# A minibinder at the surface of RsbW

The target was the serine-protein kinase RsbW from the PVC group.

Target sequence: MTTWKEADSVRFRIPGESRFLFLVRTVVTALARAAQLAEDEVDKIEIAVDEACTNVLDHAYRKTHPKPPIDLEIRVSDSQFIVDVIDRGSPFDFKAYVPPRFPDHWMEGQTRGVGLYLIKQCMDEISYDALPDKANRLRLIKNLSSRKRPVEAGAPLGAR

Starting binder sequence: MPSEREEFREEFEEVLEEFEEIIEQIAAMGESFEDKPALIRLLEESKRRFEREYEEEYRRRFG

Predicted structure:
Amino acid sequence: MTTWKEADSVRFRIPGESRFLFLVRTVVTALARAAQLAEDEVDKIEIAVDEACTNVLDHAYRKTHPKPPIDLEIRVSDSQFIVDVIDRGSPFDFKAYVPPRFPDHWMEGQTRGVGLYLIKQCMDEISYDALPDKANRLRLIKNLSSRKRPVEAGAPLGAR
Amino acid sequence: MPSEREEFREEFEEVLEEFEEIIEQIAAMGESFEDKPALIRLLEESKRRFEREYEEEYRRRFG
């Protein structure tokens, strides 16, 4: 019965500087709490979004100066919390992604694969798409229906 | 030509406008949020913190 309308989204833009990522974190965590996500899931979303934006600054915009802005859109529906991170930089070959092999991956100074690994550990789904106008979108999805009740009545409360 | 000082200020002002626009978008959302005033208050507090941090950084870089 509840229907999320297109007006139930927040869109904004930050300059391509890491010092402005706090705005992203503030909005994302505030909306995740408003969507009734548990604090540990809010923390995971914050980590994933922060890492996604850092990947844009450090990789998609590596050779671009001044760095272009980052566009963000956050949508909340009955079933999903969705964050889109949009850049206009060099596309990432998402299909060629190989998970890192710790610690060798870190010893080689490679950080790009580590960031995507963290994002995948924090979110339920991710996708990466080319958009019109040479834009790229990394979409991060957290399912709400599987998170409405993190602790069930009468269920064991073991290590969760 | 904009100076480094002017570019730093322009970026700050751009983010301030984004804070206000985000607050307006949230205010325009439907009645799905019981704690909308608390959310808006949190964002306004974050904006004030950003303003203070900008002023401190401005003094440190250009002061």
């Amino acid at each position: 019965m509840t229907t999320w309308k297109e007006a139930d989204s927040v869109r904004f833009r930050i300059p391509g500087e890491s010092r402005f990522l706090f705005l992203v974190r503030t909005v994302v965590t505030a909306l995740a709490r408003a969507a009734q996500l548990a604090e540990d899931e809010v923390d995971k979303i914050e980590i994933a979004v922060d890492e996604a934006c850092t990947n844009v600054l450090d990789h998609a915009y590596r050779k671009t100066h001044p760095k272009p802005p980052i566009d963000l859109e956050i949508r909340v529906s009955d079933s999903q919390f969705i964050v889109d991170v949009i850049d206009r930089g060099s596309p990432f070959d998402f299909k060629a992604y190989v998970p890192p092999r710790f610690p060798d991956h870190w010893m080689e100074g490679q950080t790009r694969g580590v960031g995507l690994y963290l994002i995948k550990q924090c979110m339920d789904e991710i996708s990466y798409d080319a958009l019109p106008d040479k834009a790229n979108r990394l979409r991060l999805i957290k399912n709400l229906s599987s998170r409405k009740r993190p602790v069930e009545a009468g269920a064991p409360l073991g290590a969760r | 030509m904009p100076s480094e000082r002017e570019e730093f200020r322009e970026e700050f002002e751009e983010v301030l406008e984004e804070f206000e626009e985000i607050i307006e978008q949230i205010a325009a959302m439907g009645e799905s949020f019981e704690d909308k005033p608390a959310l808006i208050r949190l964002l306004e507090e974050s904006k004030r913190r950003f303003e203070r941090e900008y002023e401190e950084e401005y003094r440190r870089r250009f002061g």

Nothing was assayed, and all structures and effects on binding were predicted by a model.

## The binder's second helix and connecting loop

The first round put phenylalanine in place of binder Leu39 and tyrosine in place of Phe50, and was predicted to diminish binding. In the starting design, Leu39 rested against target Ala30, and Phe50 against target Phe20 and Phe22. The variant could not be placed reliably on RsbW, so crowding by the larger side chains was only a possibility. The starting design remained the running best.

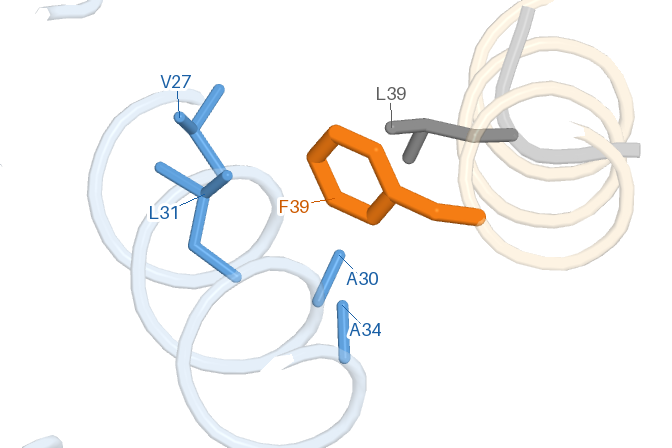
Phenylalanine in place of binder Leu39 near target Ala30 and Leu31, with the old side chain gray, the new one orange and target residues blue. Throughout, dashed lines are the polar contacts of just the one model drawn; the text goes by what most predictions agree on, which may be fewer bonds.

With valine in place of binder Ser32 and arginine in place of Glu34, the model predicted a large boost in binding. The serine had lain against target Trp4, whereas the valine met target Val76, and the arginine just reached target Ala34 and Gln36. Binder Leu39 and Leu43 also gained contacts with target Ala34 and Ala30, respectively. Better nonpolar packing across the loop and second helix probably helped, though neither edit could be credited alone. Both were carried forward.

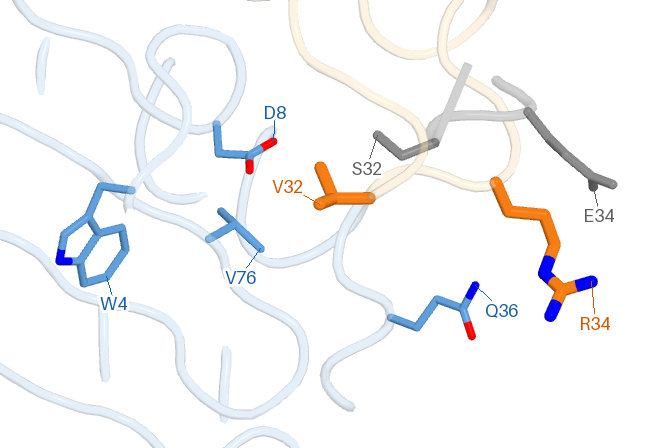
Valine in place of binder Ser32 and arginine in place of Glu34, with target Trp4, Gln36 and Val76.

Glutamate in place of both Leu42 and Gly63 of the binder was predicted to boost binding. Glu42 kept the leucine's contact with target Ala30 and added a salt bridge to target Arg33, while Glu63 found no steady partner. Position 42 was the likelier contributor, since glutamate can lay its methylene groups on a nonpolar surface while its carboxylate reaches a positive charge. Both edits joined the running best.

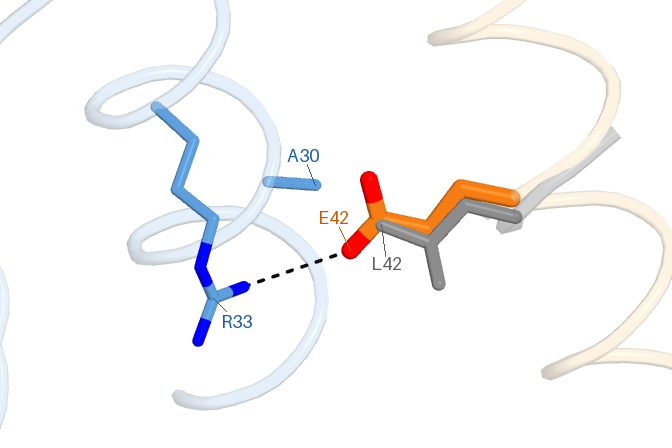
Glutamate in place of binder Leu42, with target Ala30 and Arg33.

Next came methionine in place of binder Phe33 and tryptophan in place of Phe50, a pair predicted to diminish binding. Met33 touched the same target residues as the ring it replaced: Leu31, Ala34 and Val76. Trp50 kept target Phe22 and added Phe20. With no partner lost, the contacts did not explain the decline.

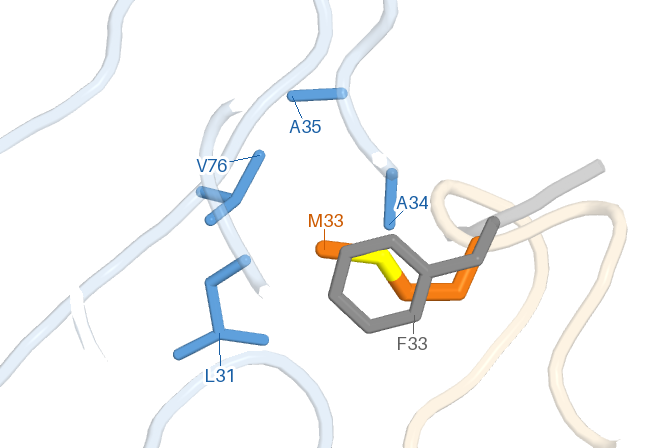
Methionine in place of binder Phe33, with target Leu31, Ala34 and Val76.

Methionine in place of binder Phe33 returned alongside valine in place of Ile26, and diminished binding was again predicted. The methionine kept the ring's partners, but the shorter valine only grazed target Val10 and Leu31, where isoleucine had packed. Binder Leu43 also left target Ala30. This hydrophobic patch may have been less completely filled.

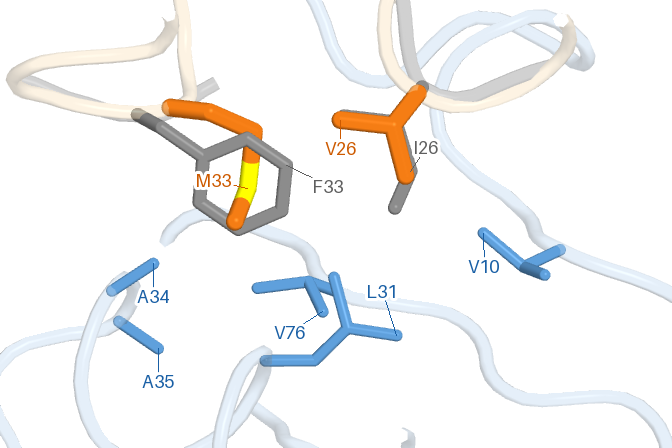
Methionine in place of binder Phe33 and valine in place of Ile26, with target Val10, Leu31 and Val76.

Tryptophan in place of binder Phe19, with lysine in place of Leu39, was predicted to diminish binding sharply. Trp19 held target Phe22 and Leu23 but lost Thr26. Leu39 had nestled against target Ala30, Leu31 and Ala34, whereas lysine merely brushed Ala30 and Arg33, and binder Glu42 and Leu43 came away from Ala30 too. A positive charge on a nonpolar patch beside an arginine plausibly loosened the second helix.

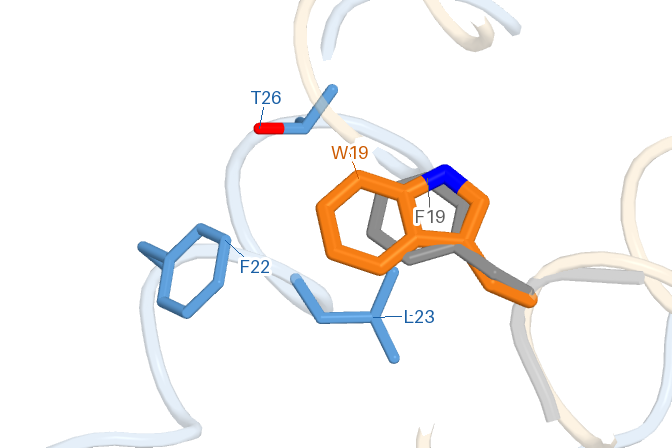
Tryptophan in place of binder Phe19, with target Phe22, Leu23 and Thr26.

## The binder's first helix along the target strand

A round with methionine in place of binder Gln25 and leucine in place of Phe50 was predicted to diminish binding. Gln25 had touched target Val10 and hydrogen-bonded to the backbone of Arg11. Methionine lay against both residues but had no amide to make that bond. Leu50 still met target Phe22, so either the missing bond or the missing aromatic ring could have mattered.

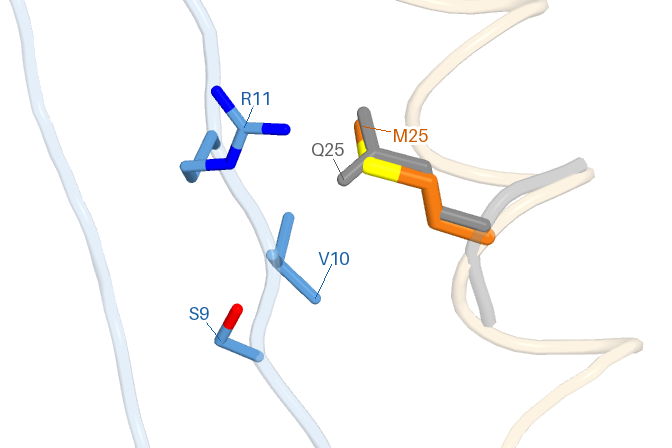
Methionine in place of binder Gln25, with target Ser9, Val10 and Arg11.

The binder then received tryptophan in place of Glu18, methionine in place of both Ile26 and Phe33, and asparagine in place of Met29. Together they were predicted to diminish binding greatly. Glu18 had lain along target Phe12 and Arg13, hydrogen-bonding to the latter's backbone, while the other three had covered target Asp8, Val10, Leu31, Ala34 and Val76. No dependable arrangement of the complex emerged, so the loss could not be traced to one edit.

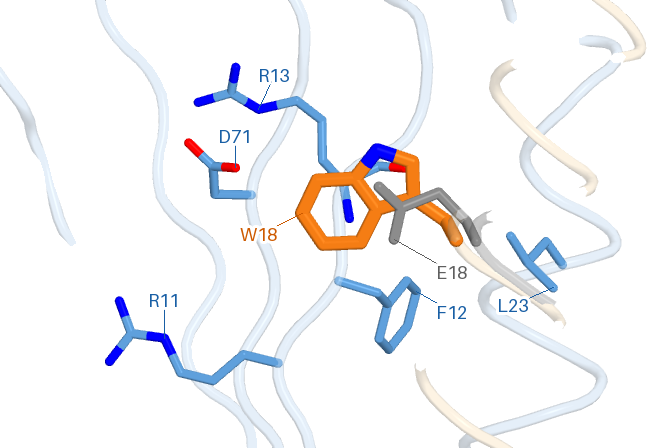
Tryptophan in place of binder Glu18, with the variant laid onto the earlier design's pose near target Phe12, Arg13 and Leu23.

Leucine in place of both Ile22 and Ile26, proline in place of Glu42 and valine in place of Leu43 gave a binder with diminished predicted binding. Leu22 kept target Val10, Phe12 and Val27 but lost Leu23, while Leu26 retained the isoleucine's partners. Pro42 gave up the salt bridge to target Arg33, and both it and Val43 only skimmed the target helix. Proline, lacking a backbone amide hydrogen, may also have disturbed the binder's own helix.

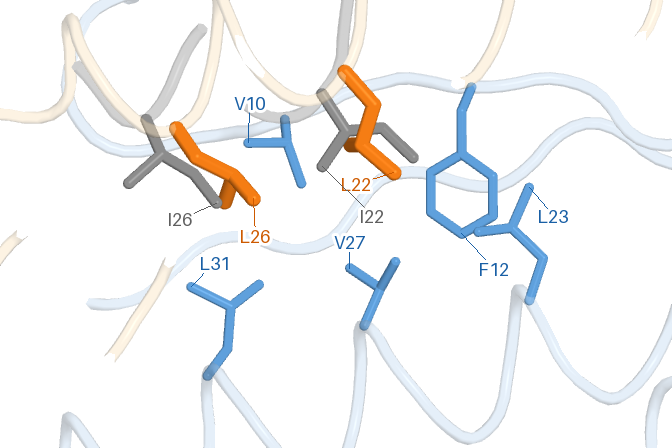
Leucine in place of binder Ile22 and Ile26, with target Val10, Phe12, Leu23, Val27 and Leu31.

For tyrosine in place of binder Ile26 and lysine in place of Gly30, the prediction was greatly diminished binding. Ile26 had fitted against target Val10 and Leu31, and the backbone of Gly30 had hydrogen-bonded to target Asp8. The model could not settle on how the variant sat. The ring may have been too bulky, or the loop may have needed glycine's flexibility.

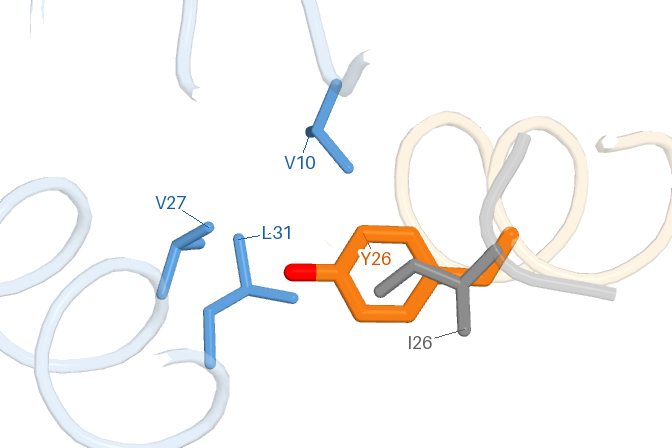
Tyrosine in place of binder Ile26, with target Val10, Val27 and Leu31.

Alanine in place of binder Ile22, together with leucine in place of Ile26, was predicted to diminish binding severely. Ile22 had bridged Val10 and Phe12 on the target strand and Leu23 and Val27 on the target helix. A lone methyl group would probably leave that groove underfilled, although the variant's position was too uncertain to confirm this.

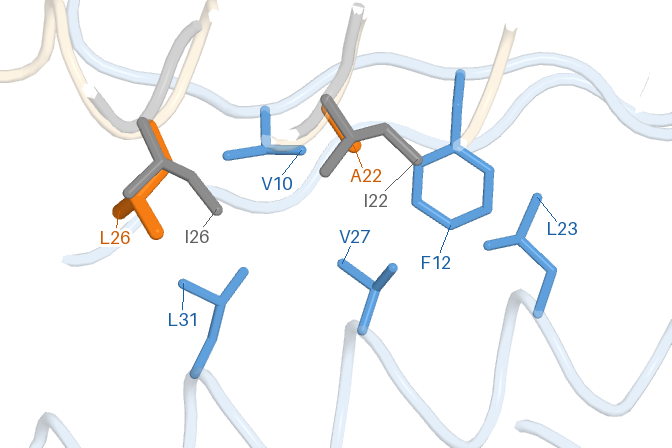
Alanine in place of binder Ile22 and leucine in place of Ile26, with target Val10, Phe12, Leu23 and Val27.

## The hydrophobic groove and its flanks

One round combined threonine in place of binder Ser3, isoleucine in place of Val15, tyrosine in place of Phe19 and arginine in place of Ala28. It was predicted to boost binding. Ile15 kept the valine's contacts with target Pro15 and Phe20 and also reached Leu23. Tyr19 held target Phe22 and Leu23 but not Thr26, Arg28 grazed target Ala7, and Thr3 had no steady partner. The extra carbon at position 15 offered a plausible explanation, but it was never tested alone. All four edits entered the running best.

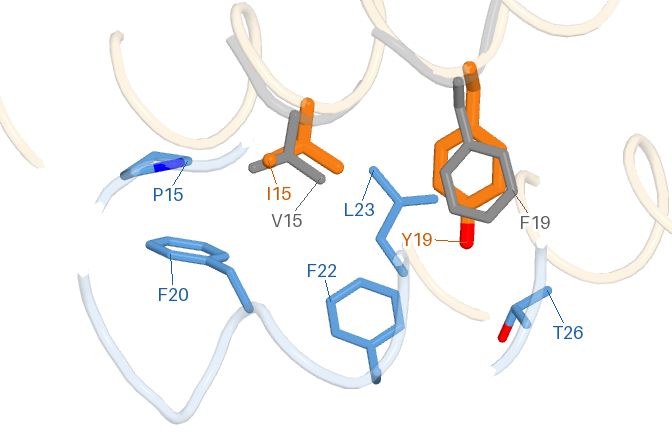
Isoleucine in place of binder Val15 and tyrosine in place of Phe19, with target Pro15, Phe20, Phe22 and Leu23.

Phenylalanine in place of binder Ile22 and valine in place of Phe33 were predicted to diminish binding steeply. The new ring met target Arg11 but lost Leu23, suggesting a shift toward the strand side of the groove. Val33 lost target Val76 and scarcely reached Leu31 and Ala34. One site appeared overfilled and the other underfilled, even though both stayed hydrophobic.

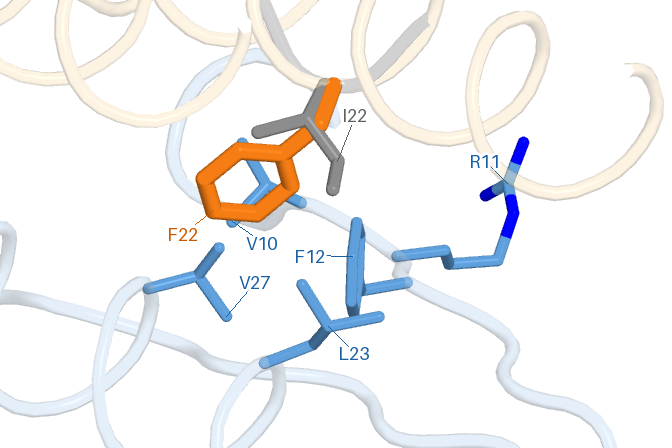
Phenylalanine in place of binder Ile22, with target Val10, Arg11, Phe12, Leu23 and Val27.

With leucine in place of binder Gln25 and proline in place of Arg34, binding was predicted to diminish greatly. Leu25 could not hydrogen-bond to the backbone of target Arg11 and made only glancing contact with the strand. Pro34 touched target Gln36 as arginine had, though it may have constrained the loop. As with the earlier methionine, the result suggested that position 25 benefited from a polar tip.

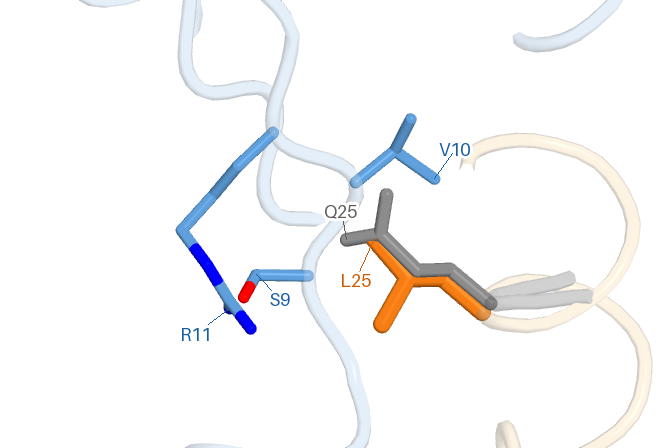
Leucine in place of binder Gln25, with target Ser9, Val10 and Arg11.

## The rim of the interface

Arginine in place of both Glu11 and Glu18, glutamine in place of Glu14 and leucine in place of Glu42 were introduced into the binder together, and were predicted to diminish binding sharply. Glu11 had formed a salt bridge with target Arg19, despite lying near target Glu17, and its replacement faced Arg19 with a like charge. Leu42 forfeited the bridge to target Arg33. Arg18 kept the hydrogen bond to the backbone of target Arg13, and Gln14 still just brushed target Pro15. Lost charge pairing was the simplest reading.

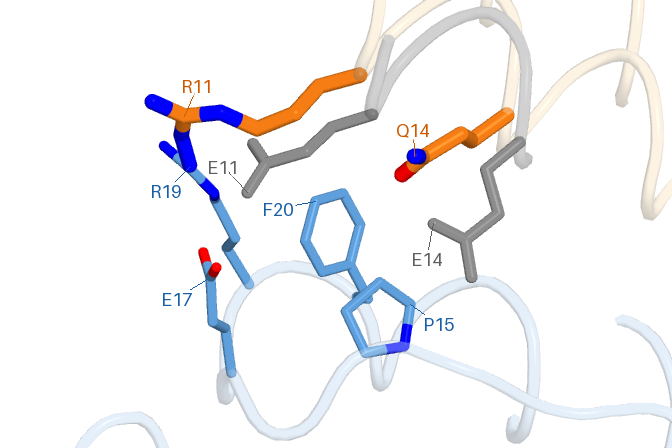
Arginine in place of binder Glu11 and glutamine in place of Glu14, with target Pro15, Glu17 and Arg19.

Methionine in place of binder Ile15, with leucine in place of Glu14, Ile26 and Val32, was predicted to diminish binding. Met15 added target Phe22 to its neighbours, and Leu32 extended beyond target Val76 to Ser77 and Asp78. Leu26 traded target Leu31 for Val10, while Leu14 lost a faint touch on target Pro15. The contacts gave no clear cause, but wider reach had not meant a better predicted fit.

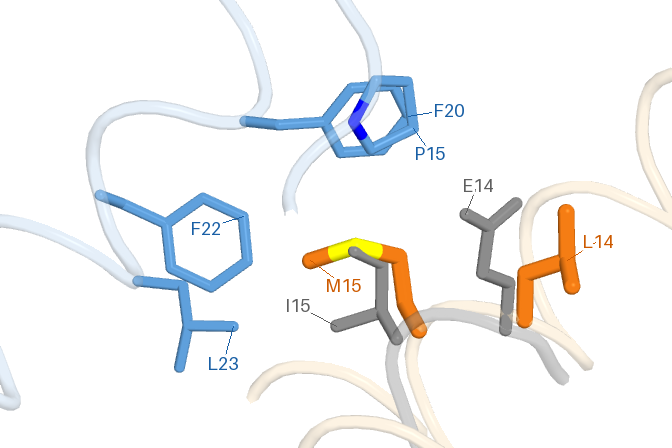
Methionine in place of binder Ile15 and leucine in place of Glu14, with target Pro15, Phe20, Phe22 and Leu23.

Glutamate in place of binder Lys47 and tryptophan in place of Tyr54 were predicted to leave binding essentially unchanged. Neither position made steady contact with RsbW before or after, which probably explained the tolerance. The edits were not kept.

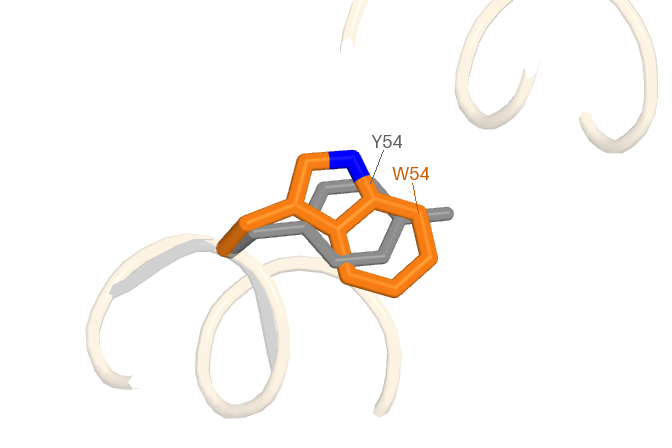
Tryptophan in place of binder Tyr54, with no target residue close enough to be drawn.

## The interface as a whole

The best design carried Thr3, Ile15, Tyr19, Arg28, Val32, Arg34, Glu42 and Glu63. Its interface was modelled with confidence, and the combined edits were predicted to boost binding greatly over the start.

Final binder sequence: MPTEREEFREEFEEILEEYEEIIEQIARMGEVFRDKPALIRELEESKRRFEREYEEEYRRRFE

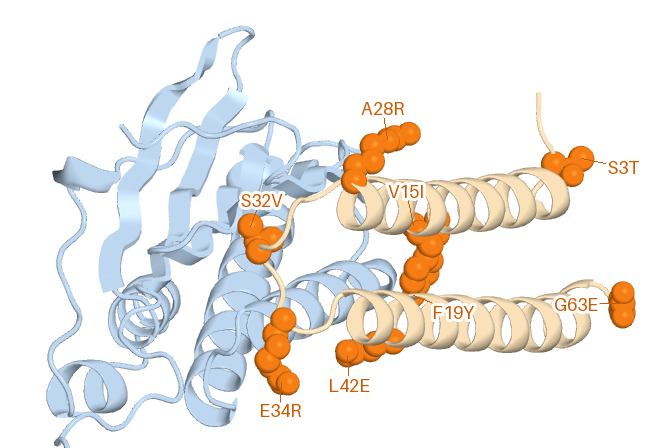
The whole final complex, with the target pale blue, the binder pale orange and side chains that differ from the start as orange spheres.

Because edits always came in groups, the preference at any one position remained an inference. The predictions favored a hydrophobic core of closely matched shape. Binder Ile22 spanned target Val10, Phe12, Leu23 and Val27, and binder Ile26, Phe33 and Leu39 gathered around target Leu31. On one flank, binder Val32 met target Val76. On the other, binder Ile15 covered target Pro15, Phe20 and Leu23, while the rings of binder Tyr19 and Phe50 met target Phe22.

Around that core, the predictions favored polar side chains with specific partners. Binder Glu18 and Gln25 hydrogen-bonded to the target backbone at Arg13 and Arg11, and binder Glu11 and Glu42 paired with target Arg19 and Arg33.

They disfavored designs that resized or reshaped binder positions 22, 26, 33 and 50, put a charge or a ring at 39, made 25 nonpolar, introduced proline at 34 or 42, or removed the acids facing the target's arginines.